# Reshaping a minibinder against a secreted protein from Enterobacteriaceae

Target sequence: MRGIIFLLAVFSACSAWADGFTVKCGGYTMVANQGELSTINGERVTSQKITELGTNGLKVDMGLMPAKDGNNYGFEYIRRPGTETRFLNVQLLQNSMDAPKIIGSFPCKKVAG

Starting binder, 82 residues: QEKKKVRIFIAFTEKAMKRLRKRYGNSSAKMREWFLDLIFVKLGAEVVGPNVYEAFMTDEQFEEFKKEYKEVTGVDEFKVLQ

Predicted complex (target, then binder):
Amino acid sequence: MRGIIFLLAVFSACSAWADGFTVKCGGYTMVANQGELSTINGERVTSQKITELGTNGLKVDMGLMPAKDGNNYGFEYIRRPGTETRFLNVQLLQNSMDAPKIIGSFPCKKVAG
Amino acid sequence: QEKKKVRIFIAFTEKAMKRLRKRYGNSSAKMREWFLDLIFVKLGAEVVGPNVYEAFMTDEQFEEFKKEYKEVTGVDEFKVLQ
């Protein structure tokens, strides 16, 4: 039974994105690795929440403050469940008193992982 | 020493950014490193949305967060949610 227990421990490490991935979405490159904050265009995000969506779907909500340009951004990466459709929603986060400004929604291509 | 759930939205204002640039120059990476240390190491917060952080803290812990935030950014501009 010892070999089965070891395999069960290794088995628990298999998640929807266990090996990480890289996507390009319009002018944005997102690099995601398990156990780490993602990067957007090489800049480490300051908040990240990962939600699994159905069959192989994924949502990664991220905040980046400040970005290199001095702005604050919100990013929402989505892989639609049951598909290979991937996109990144981008918003500019204004002063905490104001609603975010929508920048756009950009289709993504997976380039690694 | 009762801990309360506090949920905070933070986006740096123009005033905060001017102060951060005086302190860290043009290094957005150092600004983010300071902020991540404040939020995750000192406050022990969890992310519950983009730029939304939630922690269980005493009133004293919250006052310490506000003090450091103001010392570094020069302002106390953030939004406490519900």

The site on this secreted protein combined strands and loops, including target residues E43 to K49, L64 to P66, N72 and L93 to M97. The binder met it with its second helix, its second and third strands, and nearby loops. All structures and binding effects here were computed, not measured, and may be mistaken. Each mutant was built on the best design so far, called the template, and compared with it.

## The loop after the first strand and its neighboring helix

The sequence containing A11L was predicted to bind the target more tightly. In this binder loop, alanine had only grazed target M65, N72 and Q94, whereas leucine rested against target N72 and L93. The larger nonpolar side chain probably filled spare room, although binder N51 lost its own contact with L93. This mutant became the template.

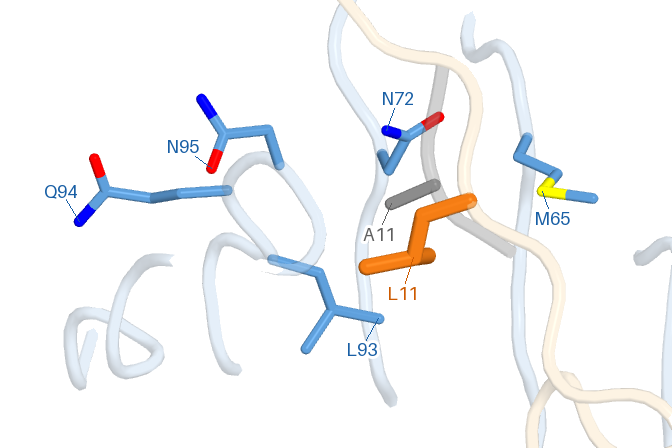
A11L beside target N72 and L93, with the old side chain gray, the new one orange and target residues blue. Dashes in these pictures mark polar contacts in a single prediction; the discussion ignores those that don't recur across predictions.

L11K with Y53M rendered the binder far less potent in predicted binding, and no reliable bound arrangement emerged. The pair put a charge where leucine had met target L93 and removed the third-strand tyrosine that hydrogen-bonded to the backbone of target T46. Either change could have been responsible.

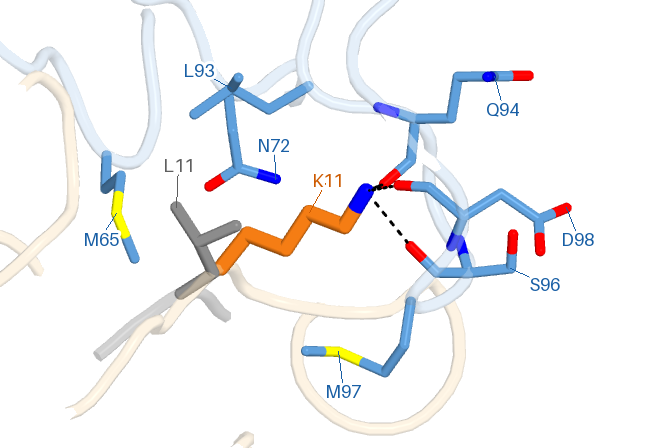
L11K near target M65, N72 and L93.

R19H left the binder's predicted hold on the target tighter than the template's. Neither arginine nor histidine at this first-helix position touched the target consistently, and binder P50 lost contact with target D61, so the contacts did not explain the gain. H19 was carried forward alongside L11.

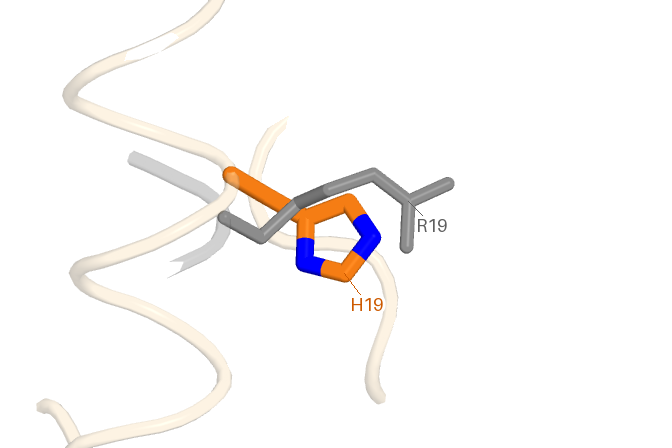
R19H, with no target residue near enough to draw.

The mutant carrying F12N was expected to bind much more loosely. In the binder loop, asparagine kept the backbone hydrogen bond to target N72 and still met M65, but lost phenylalanine's contact with P66. Binder R32 also came away from M65. The ring's broad nonpolar face apparently supplied something the backbone bond could not replace.

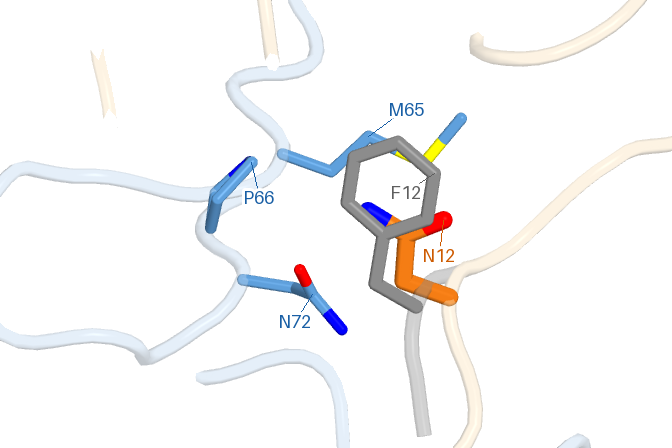
F12N beside target M65, P66 and N72.

## The charged and polar contacts around the site

R32D made the binder a far weaker predicted partner, with no dependable placement on the target. From the second helix, arginine had formed a salt bridge with target E43, hydrogen-bonded to the backbone of R44 and P66, and lain along T46, L64 and M65. Aspartate probably lacked the reach for this, and its charge would tend to repel E43.

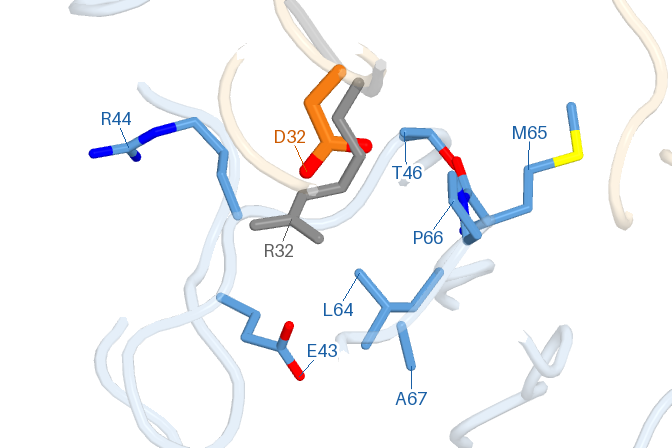
R32D laid onto the template's pose, near target E43, R44 and P66.

T13D with G49D left the modelled hold much looser, and the bound position uncertain. Binder T13, in a loop, had leaned on target N95, while binder G49, in the second strand, had just brushed target K49. Two negative charges arrived together, so their effects could not be separated here.

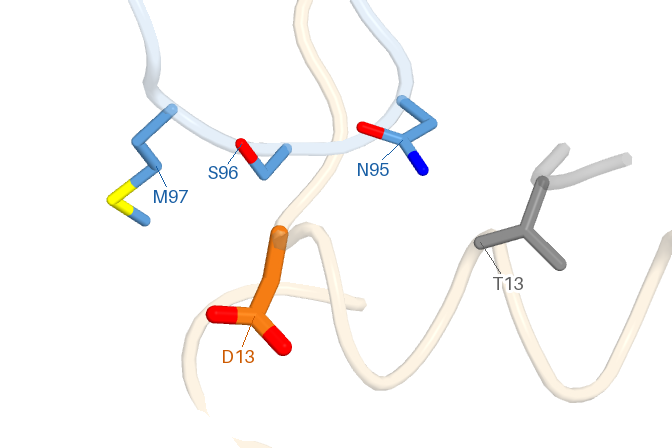
T13D laid onto the template's pose, near target N95, S96 and M97.

The sequence containing G49D alone was predicted to bind far more loosely, again without a credible complex. An aspartate near target K49 looked complementary, but losing glycine's backbone freedom or adding charge to this binder strand may have cost more. Since G49D was enough to cause a large loss, the effect of T13D remained unknown.

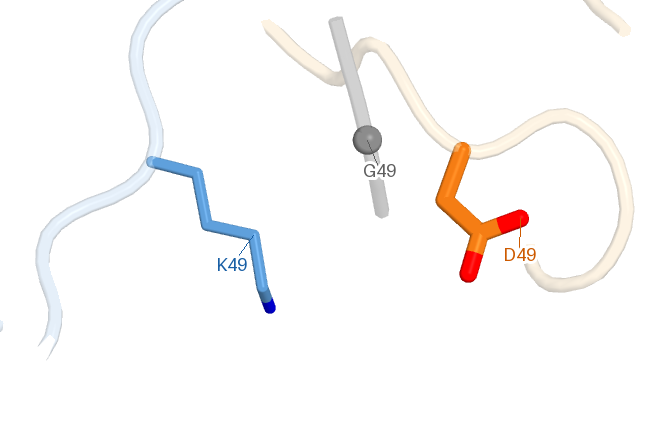
G49D laid onto the template's pose, beside target K49.

I10K rendered the binder much less potent in computed binding, with no trustworthy docked structure. Isoleucine in this binder loop had pressed against target M65. Lysine probably placed a charge where that methionine favored nonpolar company.

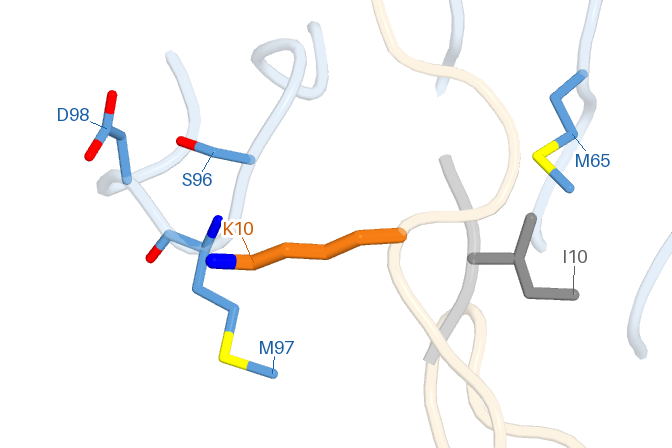
I10K laid onto the template's pose, near target M65 and M97.

## The rim near target M97 and the amino terminus

K79V left the predicted hold about where it had been. Lysine, in a loop near the binder's end, had only skimmed target M97, and valine made no lasting contact. Binder F9 also lost touch with M97, suggesting that this edge tolerated small rearrangements. The template stayed the same.

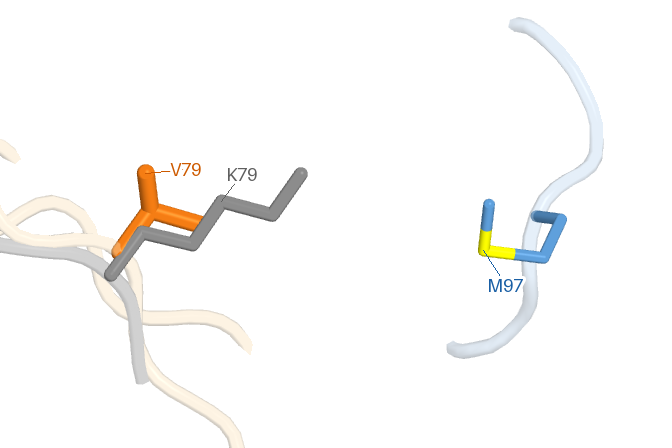
K79V near target M97.

The mutant carrying L11A was predicted to bind more loosely. Restoring alanine reduced the packing against target N72 and L93 to glancing contact, and binder R32 no longer lay against target E43. This reversal supported the value of leucine, now with H19 present.

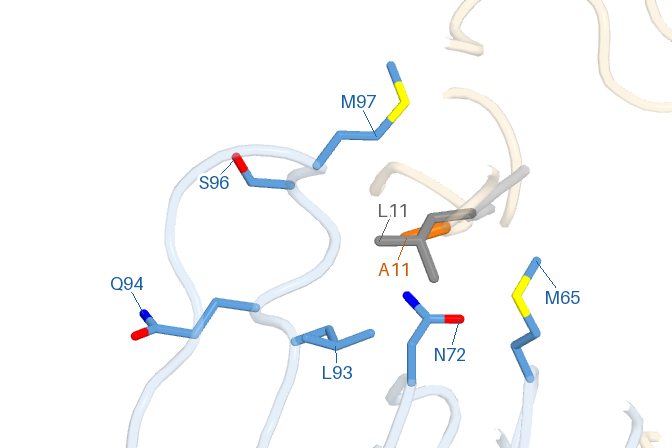
L11A beside target M65, N72 and L93.

E33K with L81P made the binder less potent in modelled binding. Binder E33, on the second helix, had touched target M1, which lysine did not, while position 81 had no stable contact before or after. Elsewhere, binder M17 reached target G70, P50 regained target D61, and F9 lost target M97. These scattered shifts did not single out either change.

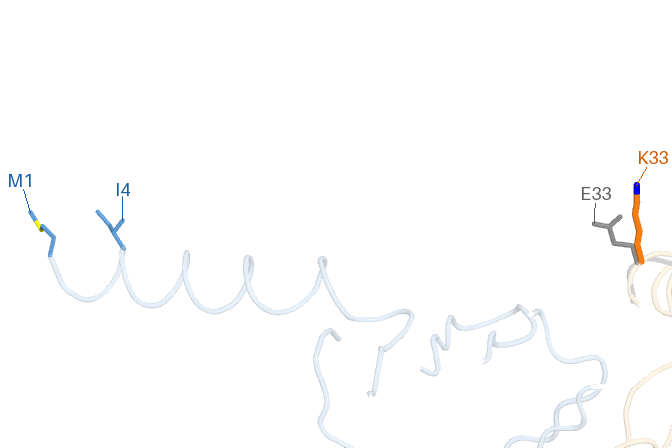
E33K near target M1 and I4.

## The surface around target T46 and M65

R32N left the computed hold far looser than the template's, with no well-defined complex. Unlike aspartate, asparagine brought no negative charge toward target E43, so repulsion alone could not explain both losses. Arginine's length, positive charge and hydrogen-bond donors probably worked together.

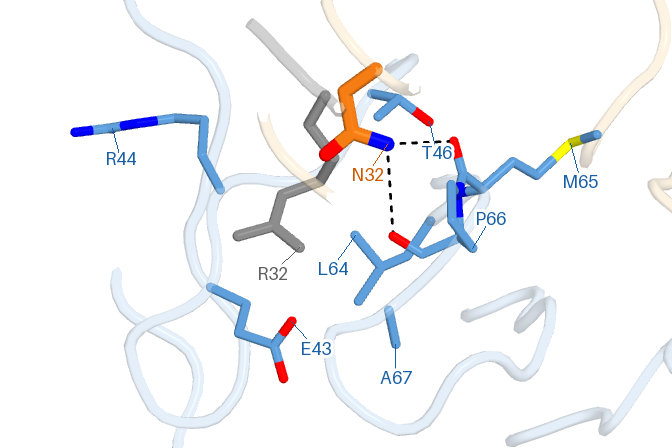
R32N near target E43, R44, T46 and P66.

The sequence containing F35K was expected to bind much more loosely, and could not be placed reliably. Binder F35 had extended from the second helix onto target T46 and M65. A flexible, charged lysine was probably a poor substitute for a flat ring over that methyl group and methionine.

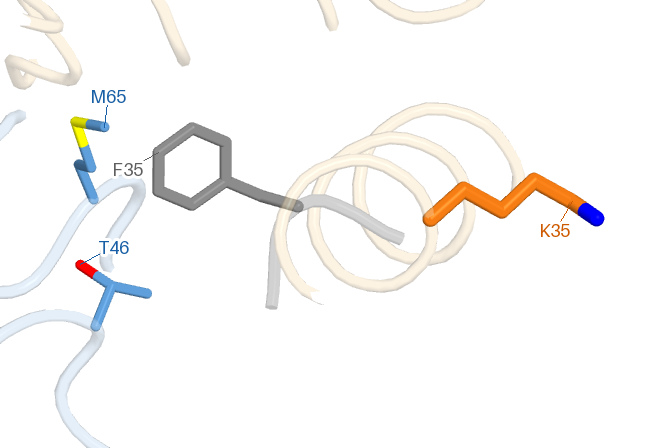
F35K laid onto the template's pose, beside target T46 and M65.

F35W rendered the binder less potent in predicted binding, though the loss was smaller than with lysine. Tryptophan still met target T46 and M65, so the contacts offered no clear cause. The position may have suited an aromatic ring of phenylalanine's size better than a bulkier one.

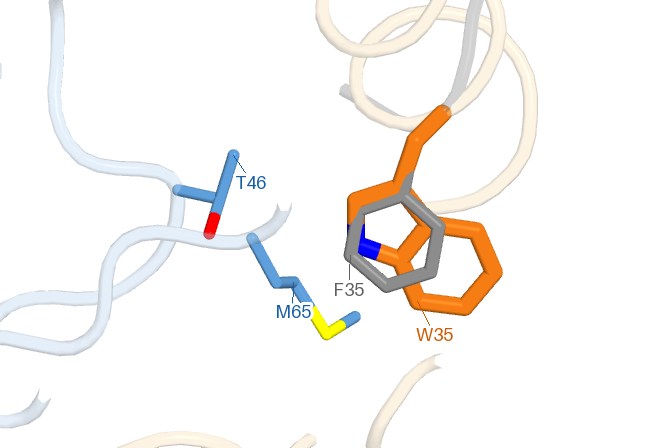
F35W against target T46 and M65.

Y53K left the expected hold far looser, with no convincing bound position. Binder Y53 had both hydrogen-bonded to the backbone of target T46 and rested on S47. Lysine can donate hydrogen bonds, but probably could not match a hydroxyl held in place by a rigid ring.

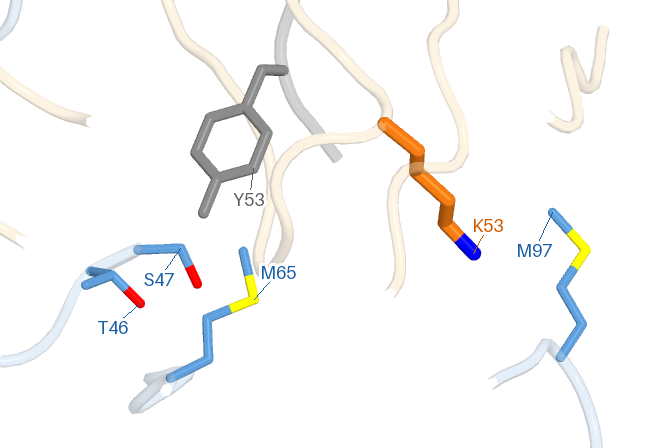
Y53K laid onto the template's pose, near target T46, S47 and M65.

## The flanks of the site and the second strand

The mutant carrying L11F and L81Y was predicted to bind more loosely. Phenylalanine met target N95 instead of N72 and L93, binder N51 gained contact with target M65, and Y81 found no regular partner. The ring may have fitted leucine's space poorly, but a contribution from L81Y could not be excluded.

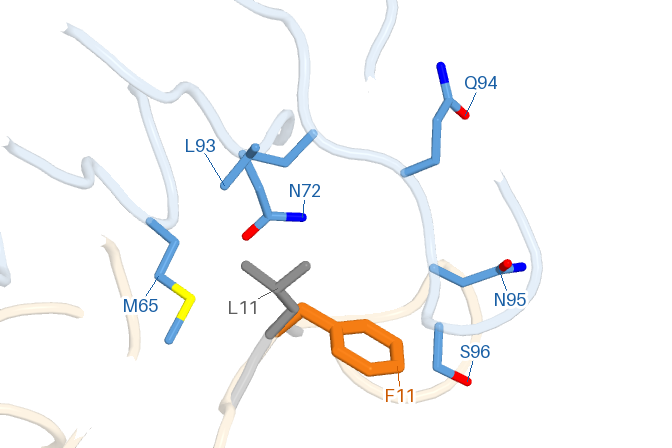
L11F near target N72, L93 and N95.

L36V made the binder far less potent in computed binding. On the second helix, the shorter valine kept target T46 but no longer reached L37. Binder L11, R32 and V47 lost packing against target L93, E43 and S47, respectively, while L11 gained target M97 and binder F12 and E14 formed backbone hydrogen bonds with target N95. The binder seemed to have shifted, and its new contacts did not compensate.

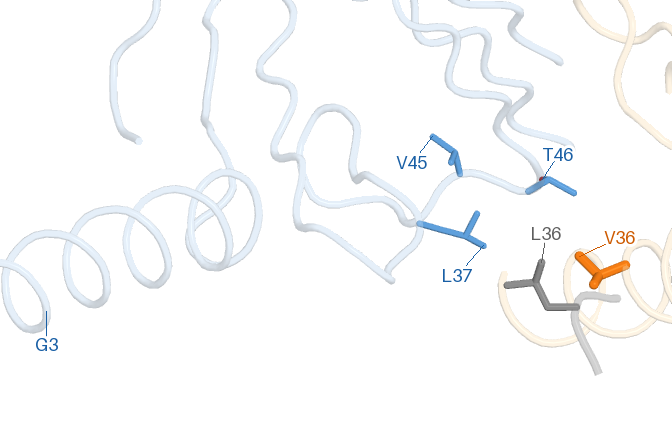
L36V beside target L37, V45 and T46.

E46K with G49D left the predicted hold tighter than the template's. Binder D49 formed a salt bridge with target K49, and binder V48 gained a backbone hydrogen bond to the same lysine. Binder position 46, also in the second strand, had no persistent target contact as glutamate or lysine.

Because G49D alone had done so poorly on the same template, E46K evidently altered its effect, perhaps by offsetting the added negative charge. E46K was never tried alone. Both changes entered the template.

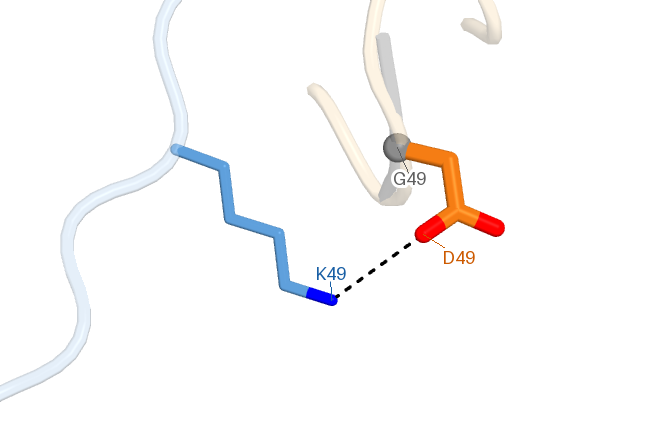
G49D beside target K49.

The sequence containing V47L was predicted to bind far more loosely. Leucine still lay against target S47 and Q48, but neighboring binder V48 lost its backbone hydrogen bond to target K49. Valine branches close to the backbone and suits strands, so the longer leucine may have disturbed their alignment.

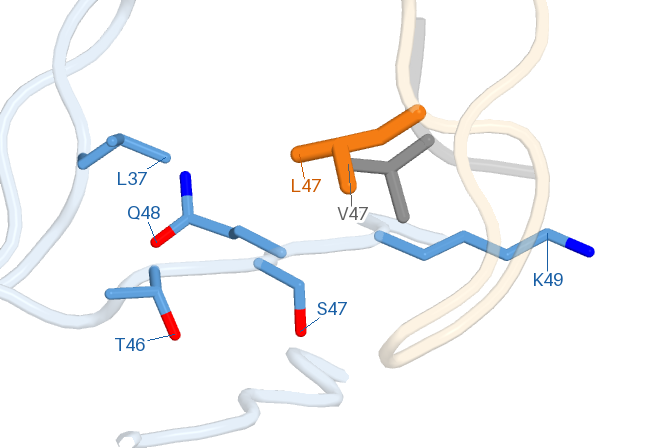
V47L beside target S47, Q48 and K49.

## The whole interface

The best design carried A11L, R19H, E46K and G49D. It was predicted to bind far better than the starting binder, with a confidently modelled interface.

Its sequence: QEKKKVRIFILFTEKAMKHLRKRYGNSSAKMREWFLDLIFVKLGAKVVDPNVYEAFMTDEQFEEFKKEYKEVTGVDEFKVLQ

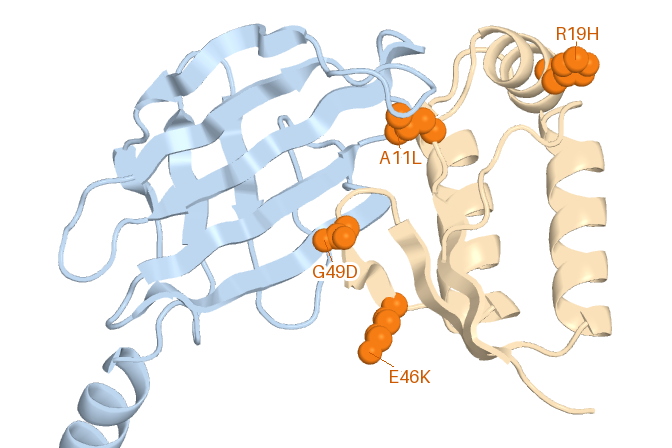
The final complex, with the target pale blue, the binder pale orange and the side chains that differ from the start as orange spheres.

The predictions favored nonpolar cover over target M65, P66 and T46, supplied by binder I10, F12 and F35. Fit appeared to matter as well: leucine at binder position 11 to reach target L93, leucine at 36 to reach target L37, and valine at 47 against the target strand.

For polar contacts, they favored arginine at binder position 32, facing target E43 and nearby backbone, and tyrosine at 53 for the backbone of target T46. Aspartate at binder position 49 paired with target K49, but was favored only together with binder K46. Histidine at 19 helped without an evident contact.

They argued against lysine at binder positions 10, 35 and 53, short polar residues at 12 and 32, smaller side chains at 11 and 36, and larger ones at 35 and 47.